Designing a minibinder against a DUF4440 protein

A tryptophan sits on a strand of the target, a DUF4440 domain-containing protein from Alcanivorax, beside a loop bearing valine, leucine and proline. All structures and binding effects here come from evaluating computer-built interfaces, with nothing measured.

Target: MGQVLTGRRISAYLLLIMLQGLLAACDNTPPEQAIKDALAEIETAIEDGDTGTVMDRLSDNVAIERRGRTLQRKDIHRTLVGIFFRYPNRNLTFTRIQIDLDPVTQKQARVQFTALAWGGKNVLPDDADSYQVDSHWIQDGGWKIESLIN

Starting binder, 92 residues: DSVVISFDGDRVEIPKELFERLAKAVQEFARSKDPKLRERVAAEVKEILKEIGLKTEQGRQIRIILFYSLLKKYGGKNKKSTKKLAKALIDE

The binder's third helix lies across target Leu116, Trp118 and the Val123 to Pro125 loop. Its first strand pairs with target Ala128, and its fourth helix faces target Glu43 and Glu47. Each candidate makes swaps in the incumbent, the best design so far, and is judged against it.

Problem. What do F7Y, F19H and K73R do?

Solution. The candidate scores below the incumbent. On the binder's strand, Tyr7 loses phenylalanine's contacts with target Leu116 and Asp129. His19 in the first helix and Arg73 in the third both loosen their hold on target Val123, which may prefer less polar neighbours.

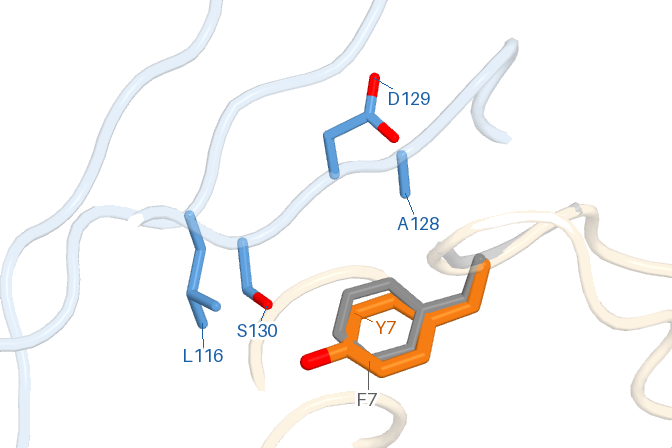
F7Y, old side chain gray and new orange, with target Leu116 and Ala128 to Ser130 in blue. Only one of the repeated predictions is pictured each time, with dashes for its possible hydrogen bonds; a bond that most other predictions lack is treated as absent in the text.

Problem. How do F7L, R60E and K83R fare?

Solution. They are predicted to be neutral and are not kept. Binder Leu7 still meets target Ala128 and Asp129. In the third helix, Glu60 gives up a hydrogen bond to target Thr95, while Arg83 in the fourth retains only the salt bridge to target Glu47. New packing of binder Ile64 against target Thr95 may compensate.

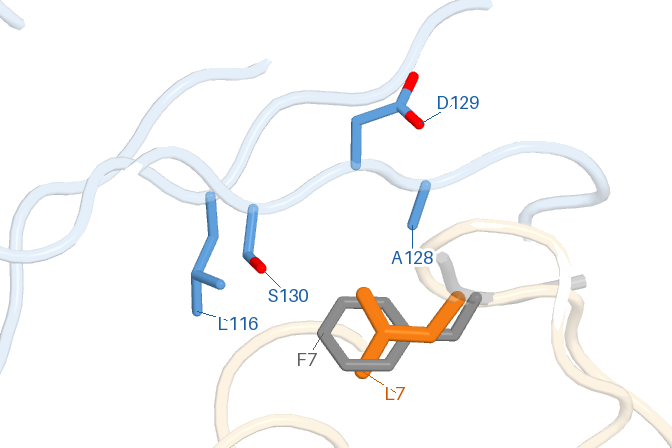
F7L beside target Leu116 and Ala128 to Ser130.

Problem. What follows from K73R and Y74R?

Solution. Predicted affinity decreases sharply. Both original third-helix residues rest against target Val123, and the candidate cannot be placed reliably. Paired arginines may be a poor match for that nonpolar side chain.

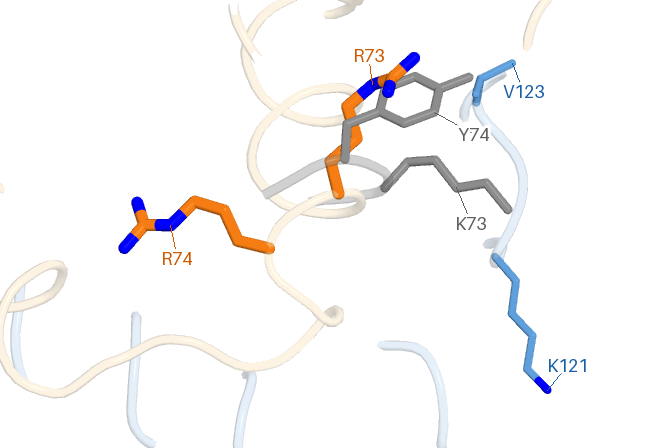
K73R and Y74R overlaid on the earlier pose, near target Lys121 and Val123.

Problem. What is the effect of F19M and I65L?

Solution. The modelled interface deteriorates greatly. Binder Met19 loses target Val123, and Leu65, in the third helix, keeps target Trp118 but trades Leu116 and Pro125 for Ala128. Both swaps stay hydrophobic, suggesting that shape matters too.

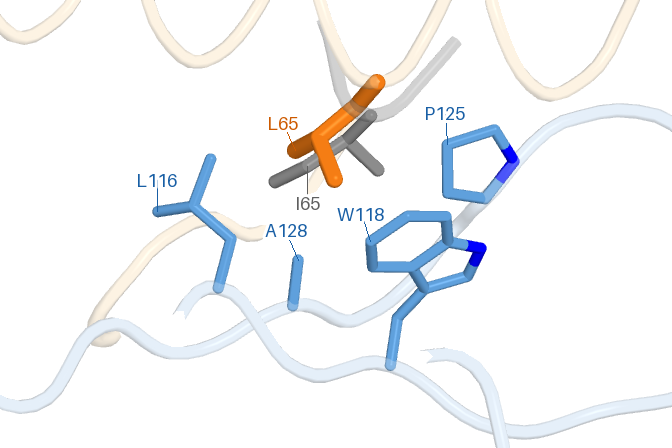
I65L among target Leu116, Trp118, Pro125 and Ala128.

Problem. Where do F7R and R60Y leave the design?

Solution. It scores below the incumbent. Binder Arg7 keeps only target Ala128, and neighbouring Asp8 loses a hydrogen bond to target Ser130. Binder Tyr60 still lies against target Arg96 but makes no bond to Thr95.

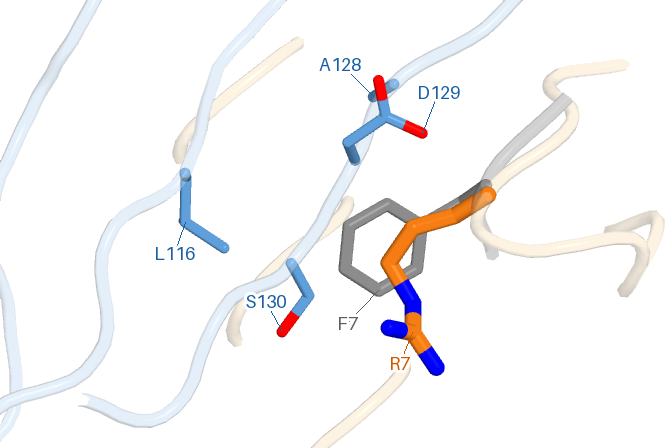
F7R with target Leu116 and Ala128 to Ser130.

Problem. What happens with F19Y, R60I and L66A?

Solution. They are predicted to be strongly deleterious. Binder Tyr19 and Leu70 come away from target Val123, Ile60 cannot hydrogen-bond to target Thr95, and Ala66 loses a faint contact with target Pro125. Poorer coverage of the loop is a plausible contributor.

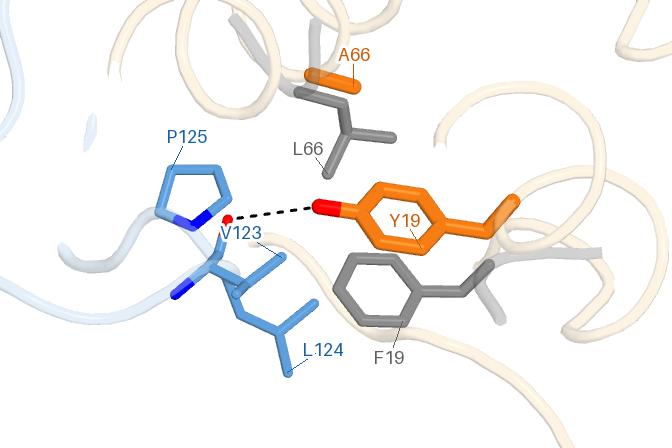
F19Y and L66A beside target Val123, Leu124 and Pro125.

Problem. How do K87N and D91N compare with the incumbent?

Solution. They score about level, so the incumbent stays. In the fourth helix, binder Asn87 gives up a salt bridge to target Glu43 and a hydrogen bond to Thr93, and Asn91 no longer grazes target Thr95. These contacts appear dispensable.

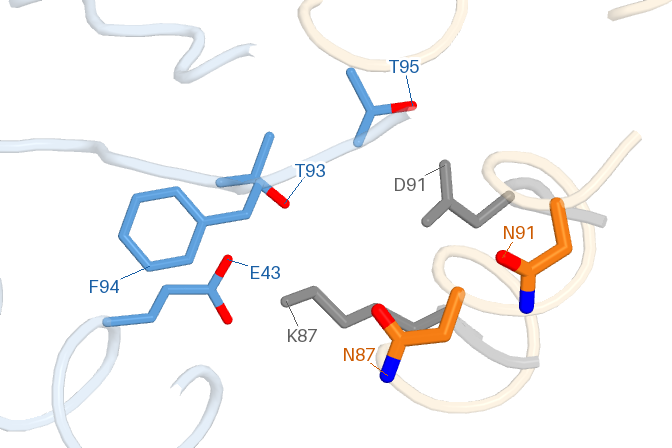
K87N and D91N near target Glu43 and Thr93 to Thr95.

Problem. What comes of F7L with I65N?

Solution. Predicted affinity decreases steeply, and no dependable binding arrangement emerges. F7L also appears in a neutral candidate, so suspicion falls on binder Asn65, which puts a polar amide where isoleucine meets target Leu116, Trp118 and Pro125.

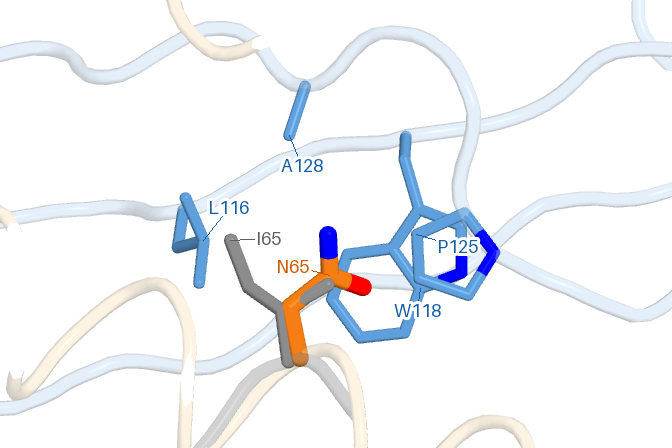
I65N among target Leu116, Trp118, Pro125 and Ala128.

Problem. What do Y74K and K83F bring?

Solution. The candidate scores far below the incumbent, and its placement is uncertain. The swaps put a charge beside target Val123 and remove one that pairs with target Glu43 and Glu47. Either mismatch could be responsible.

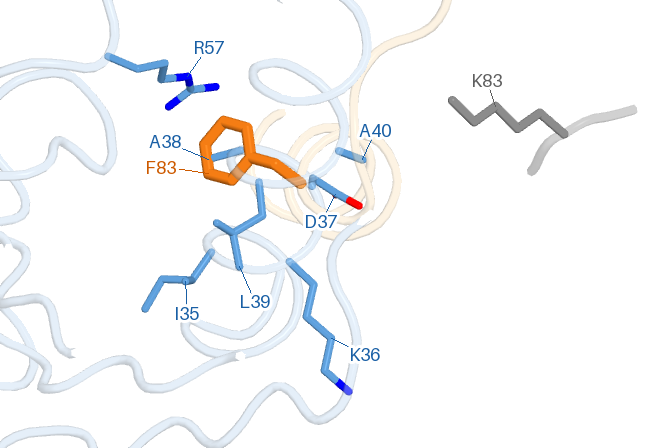
K83F overlaid on the earlier pose, with target Ile35 to Ala40 and Arg57.

Problem. How do D8N and K83R fare?

Solution. The modelled interface improves, and this candidate becomes the incumbent. In the loop after the binder's first strand, Asn8 preserves the hydrogen bonds to target Ala128 and Ser130 while removing a negative charge beside target Asp129. Binder Arg83 keeps both salt bridges and adds hydrogen bonds to target Thr44 and the Leu92 backbone, while binder Lys79 pairs with target Asp48. Less repulsion and added bonding may both help.

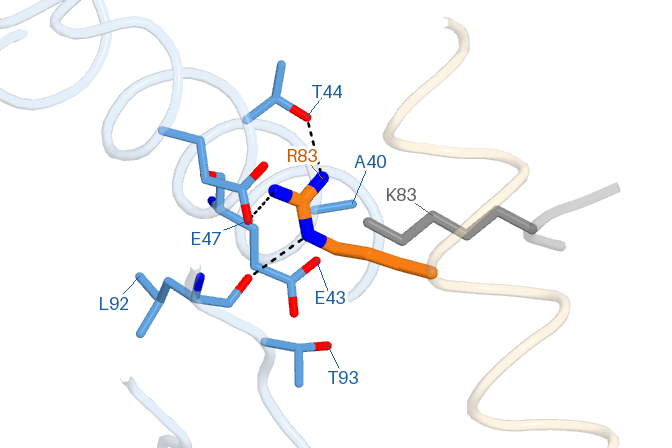
K83R, with the old binder overlaid on the new pose, near target Glu43, Thr44, Glu47 and Leu92.

Problem. What follows from I5F and R60D?

Solution. They are predicted to be deleterious. On the binder's strand, Phe5 meets target Pro125 as isoleucine does. Binder Asp60 loses target Thr95 and Arg96, and the salt bridge from binder Glu57 disappears. Similar losses accompany R60E in a neutral candidate, so they do not fully explain this result.

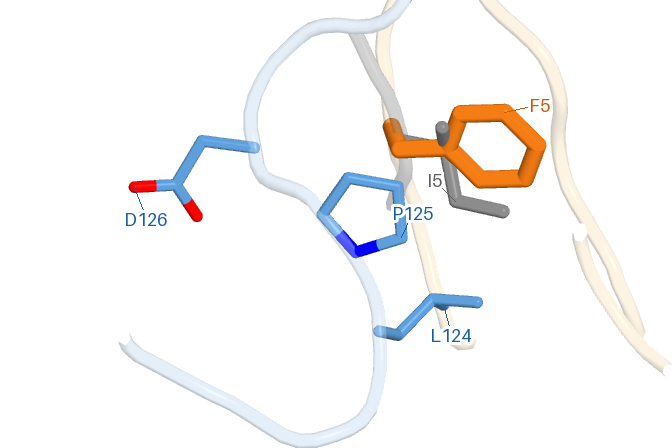
I5F beside target Leu124, Pro125 and Asp126.

Problem. What happens with R60I and K73L?

Solution. Predicted affinity decreases. Binder Ile60 makes none of arginine's contacts with target Thr95 and Arg96. Binder Leu73 still reaches target Val123, but nearby Leu70 no longer does, which may leave the loop less well covered.

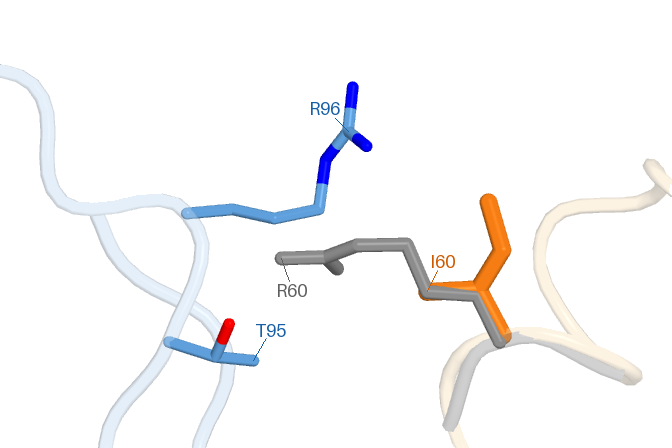
R60I near target Thr95 and Arg96.

Problem. What is the effect of E57Y and L66E?

Solution. The modelled interface deteriorates severely, leaving no trustworthy pose. Tyr57, in a binder loop, cannot make glutamate's salt bridge to target Arg96. Binder Glu66 introduces a charge where leucine touches target Pro125, probably an unfavourable setting for an acid.

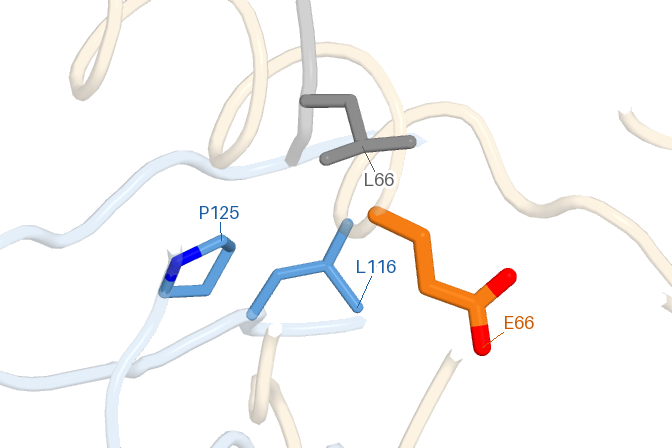
L66E overlaid on the earlier pose, near target Leu116 and Pro125.

Problem. Where do F7A and R60D leave the design?

Solution. It scores below the incumbent. Binder Asp60 takes over from Glu57 in pairing with target Arg96. Binder Ala7 only brushes target Ala128, whereas phenylalanine spans Ala128 to Ser130, so a methyl group is probably too small here.

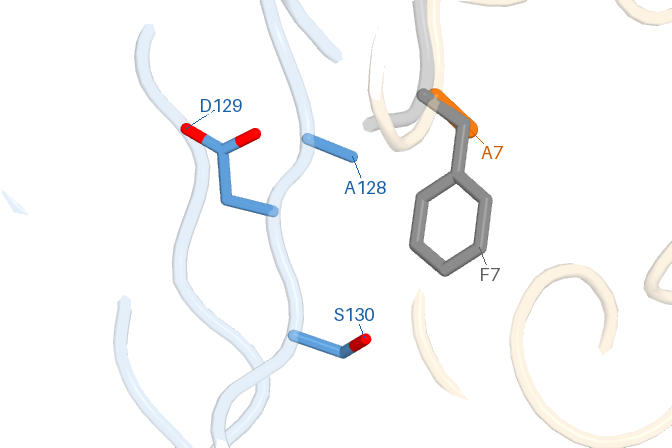
F7A beside target Ala128, Asp129 and Ser130.

Problem. What comes of R60E, I65K and K73G?

Solution. They are predicted to be highly deleterious, and the binder's position is unresolved. Its Lys65 would bring a charge against target Leu116, Trp118 and Pro125. Its Gly73 has no side chain for target Val123 and may also weaken the helix.

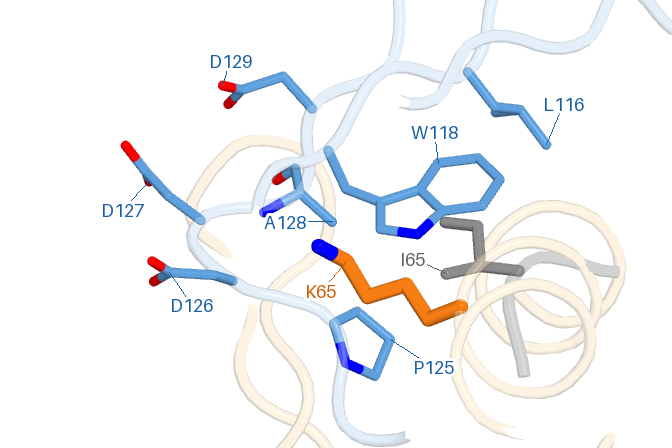
I65K overlaid on the earlier pose, among target Leu116, Trp118 and Pro125 to Asp129.

Problem. What do E57D and L70Y do?

Solution. Predicted affinity decreases greatly. Yet binder Asp57 keeps the salt bridge to target Arg96 and Tyr70 still meets target Val123, although binder Arg60 loses its packing against target Arg96. The contacts do not explain so large a drop.

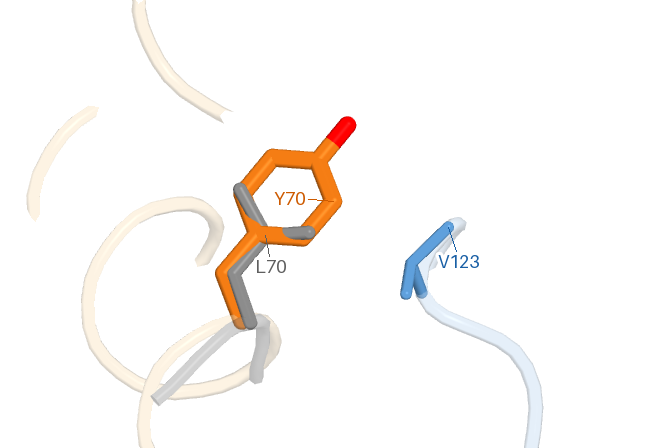
L70Y beside target Val123.

Problem. How do S6N, R60E and S69N fare?

Solution. They are predicted to be beneficial and are carried forward. On the binder's strand, Asn6 adds a hydrogen bond to target Asp127. In the third helix, Asn69 keeps serine's bond to target Trp118, nestles against Trp118 and Pro125, and bonds to the backbone of target Asn122 and Val123. These gains plausibly outweigh the contacts lost at target Thr95 and Arg96, though no swap is tested alone.

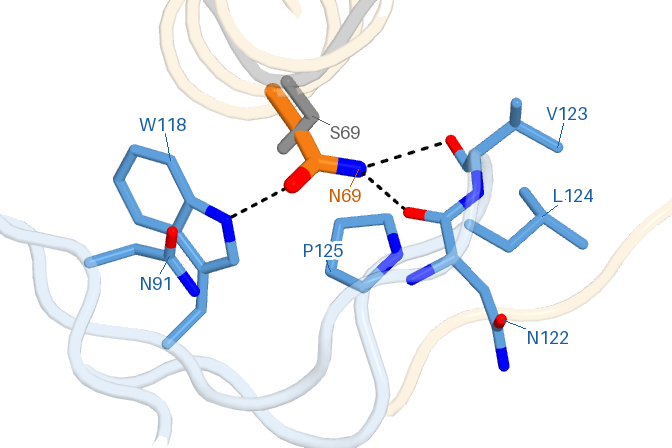
S69N among target Asn91, Trp118 and Asn122 to Pro125.

This last candidate is the best overall. It carries S6N, D8N, R60E, S69N and K83R, and its predicted affinity is far above that of the start.

Final binder: DSVVINFNGDRVEIPKELFERLAKAVQEFARSKDPKLRERVAAEVKEILKEIGLKTEQGEQIRIILFYNLLKKYGGKNKKSTRKLAKALIDE

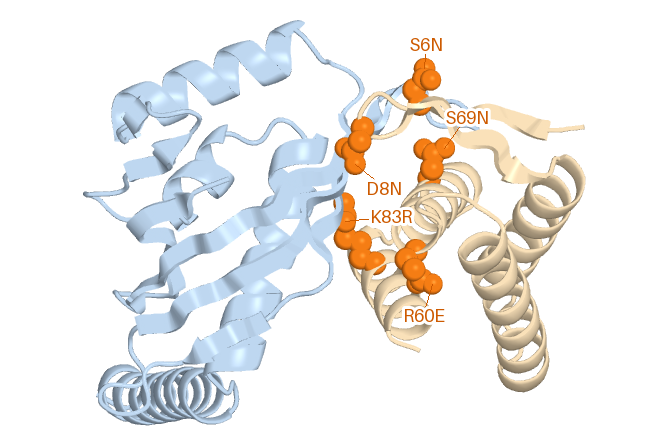
The final complex, with the target pale blue, the binder pale orange and side chains changed from the start as orange spheres.

The predictions favor a closely fitted hydrophobic centre, with binder Ile65 against target Leu116, Trp118 and Pro125, flanked by the binder's Ile64, Leu66 and Tyr68. They also favor keeping binder Phe19, Leu70, Lys73 and Tyr74 around target Val123, and a sizeable nonpolar residue at binder position 7. Around that centre they prefer neutral amides at binder positions 6, 8 and 69 for hydrogen bonding, and arginine at 83 facing target Glu43 and Glu47. Binder position 60 accepts glutamate, and 87 and 91 tolerate asparagine.

The predictions argue against polar or charged residues at binder positions 65 and 66, an acid beside target Asp129, loss of the positive charge at binder 83, and reshaping of the side chains that cover the target's loop. Because the swaps always come in groups, each preference remains an inference.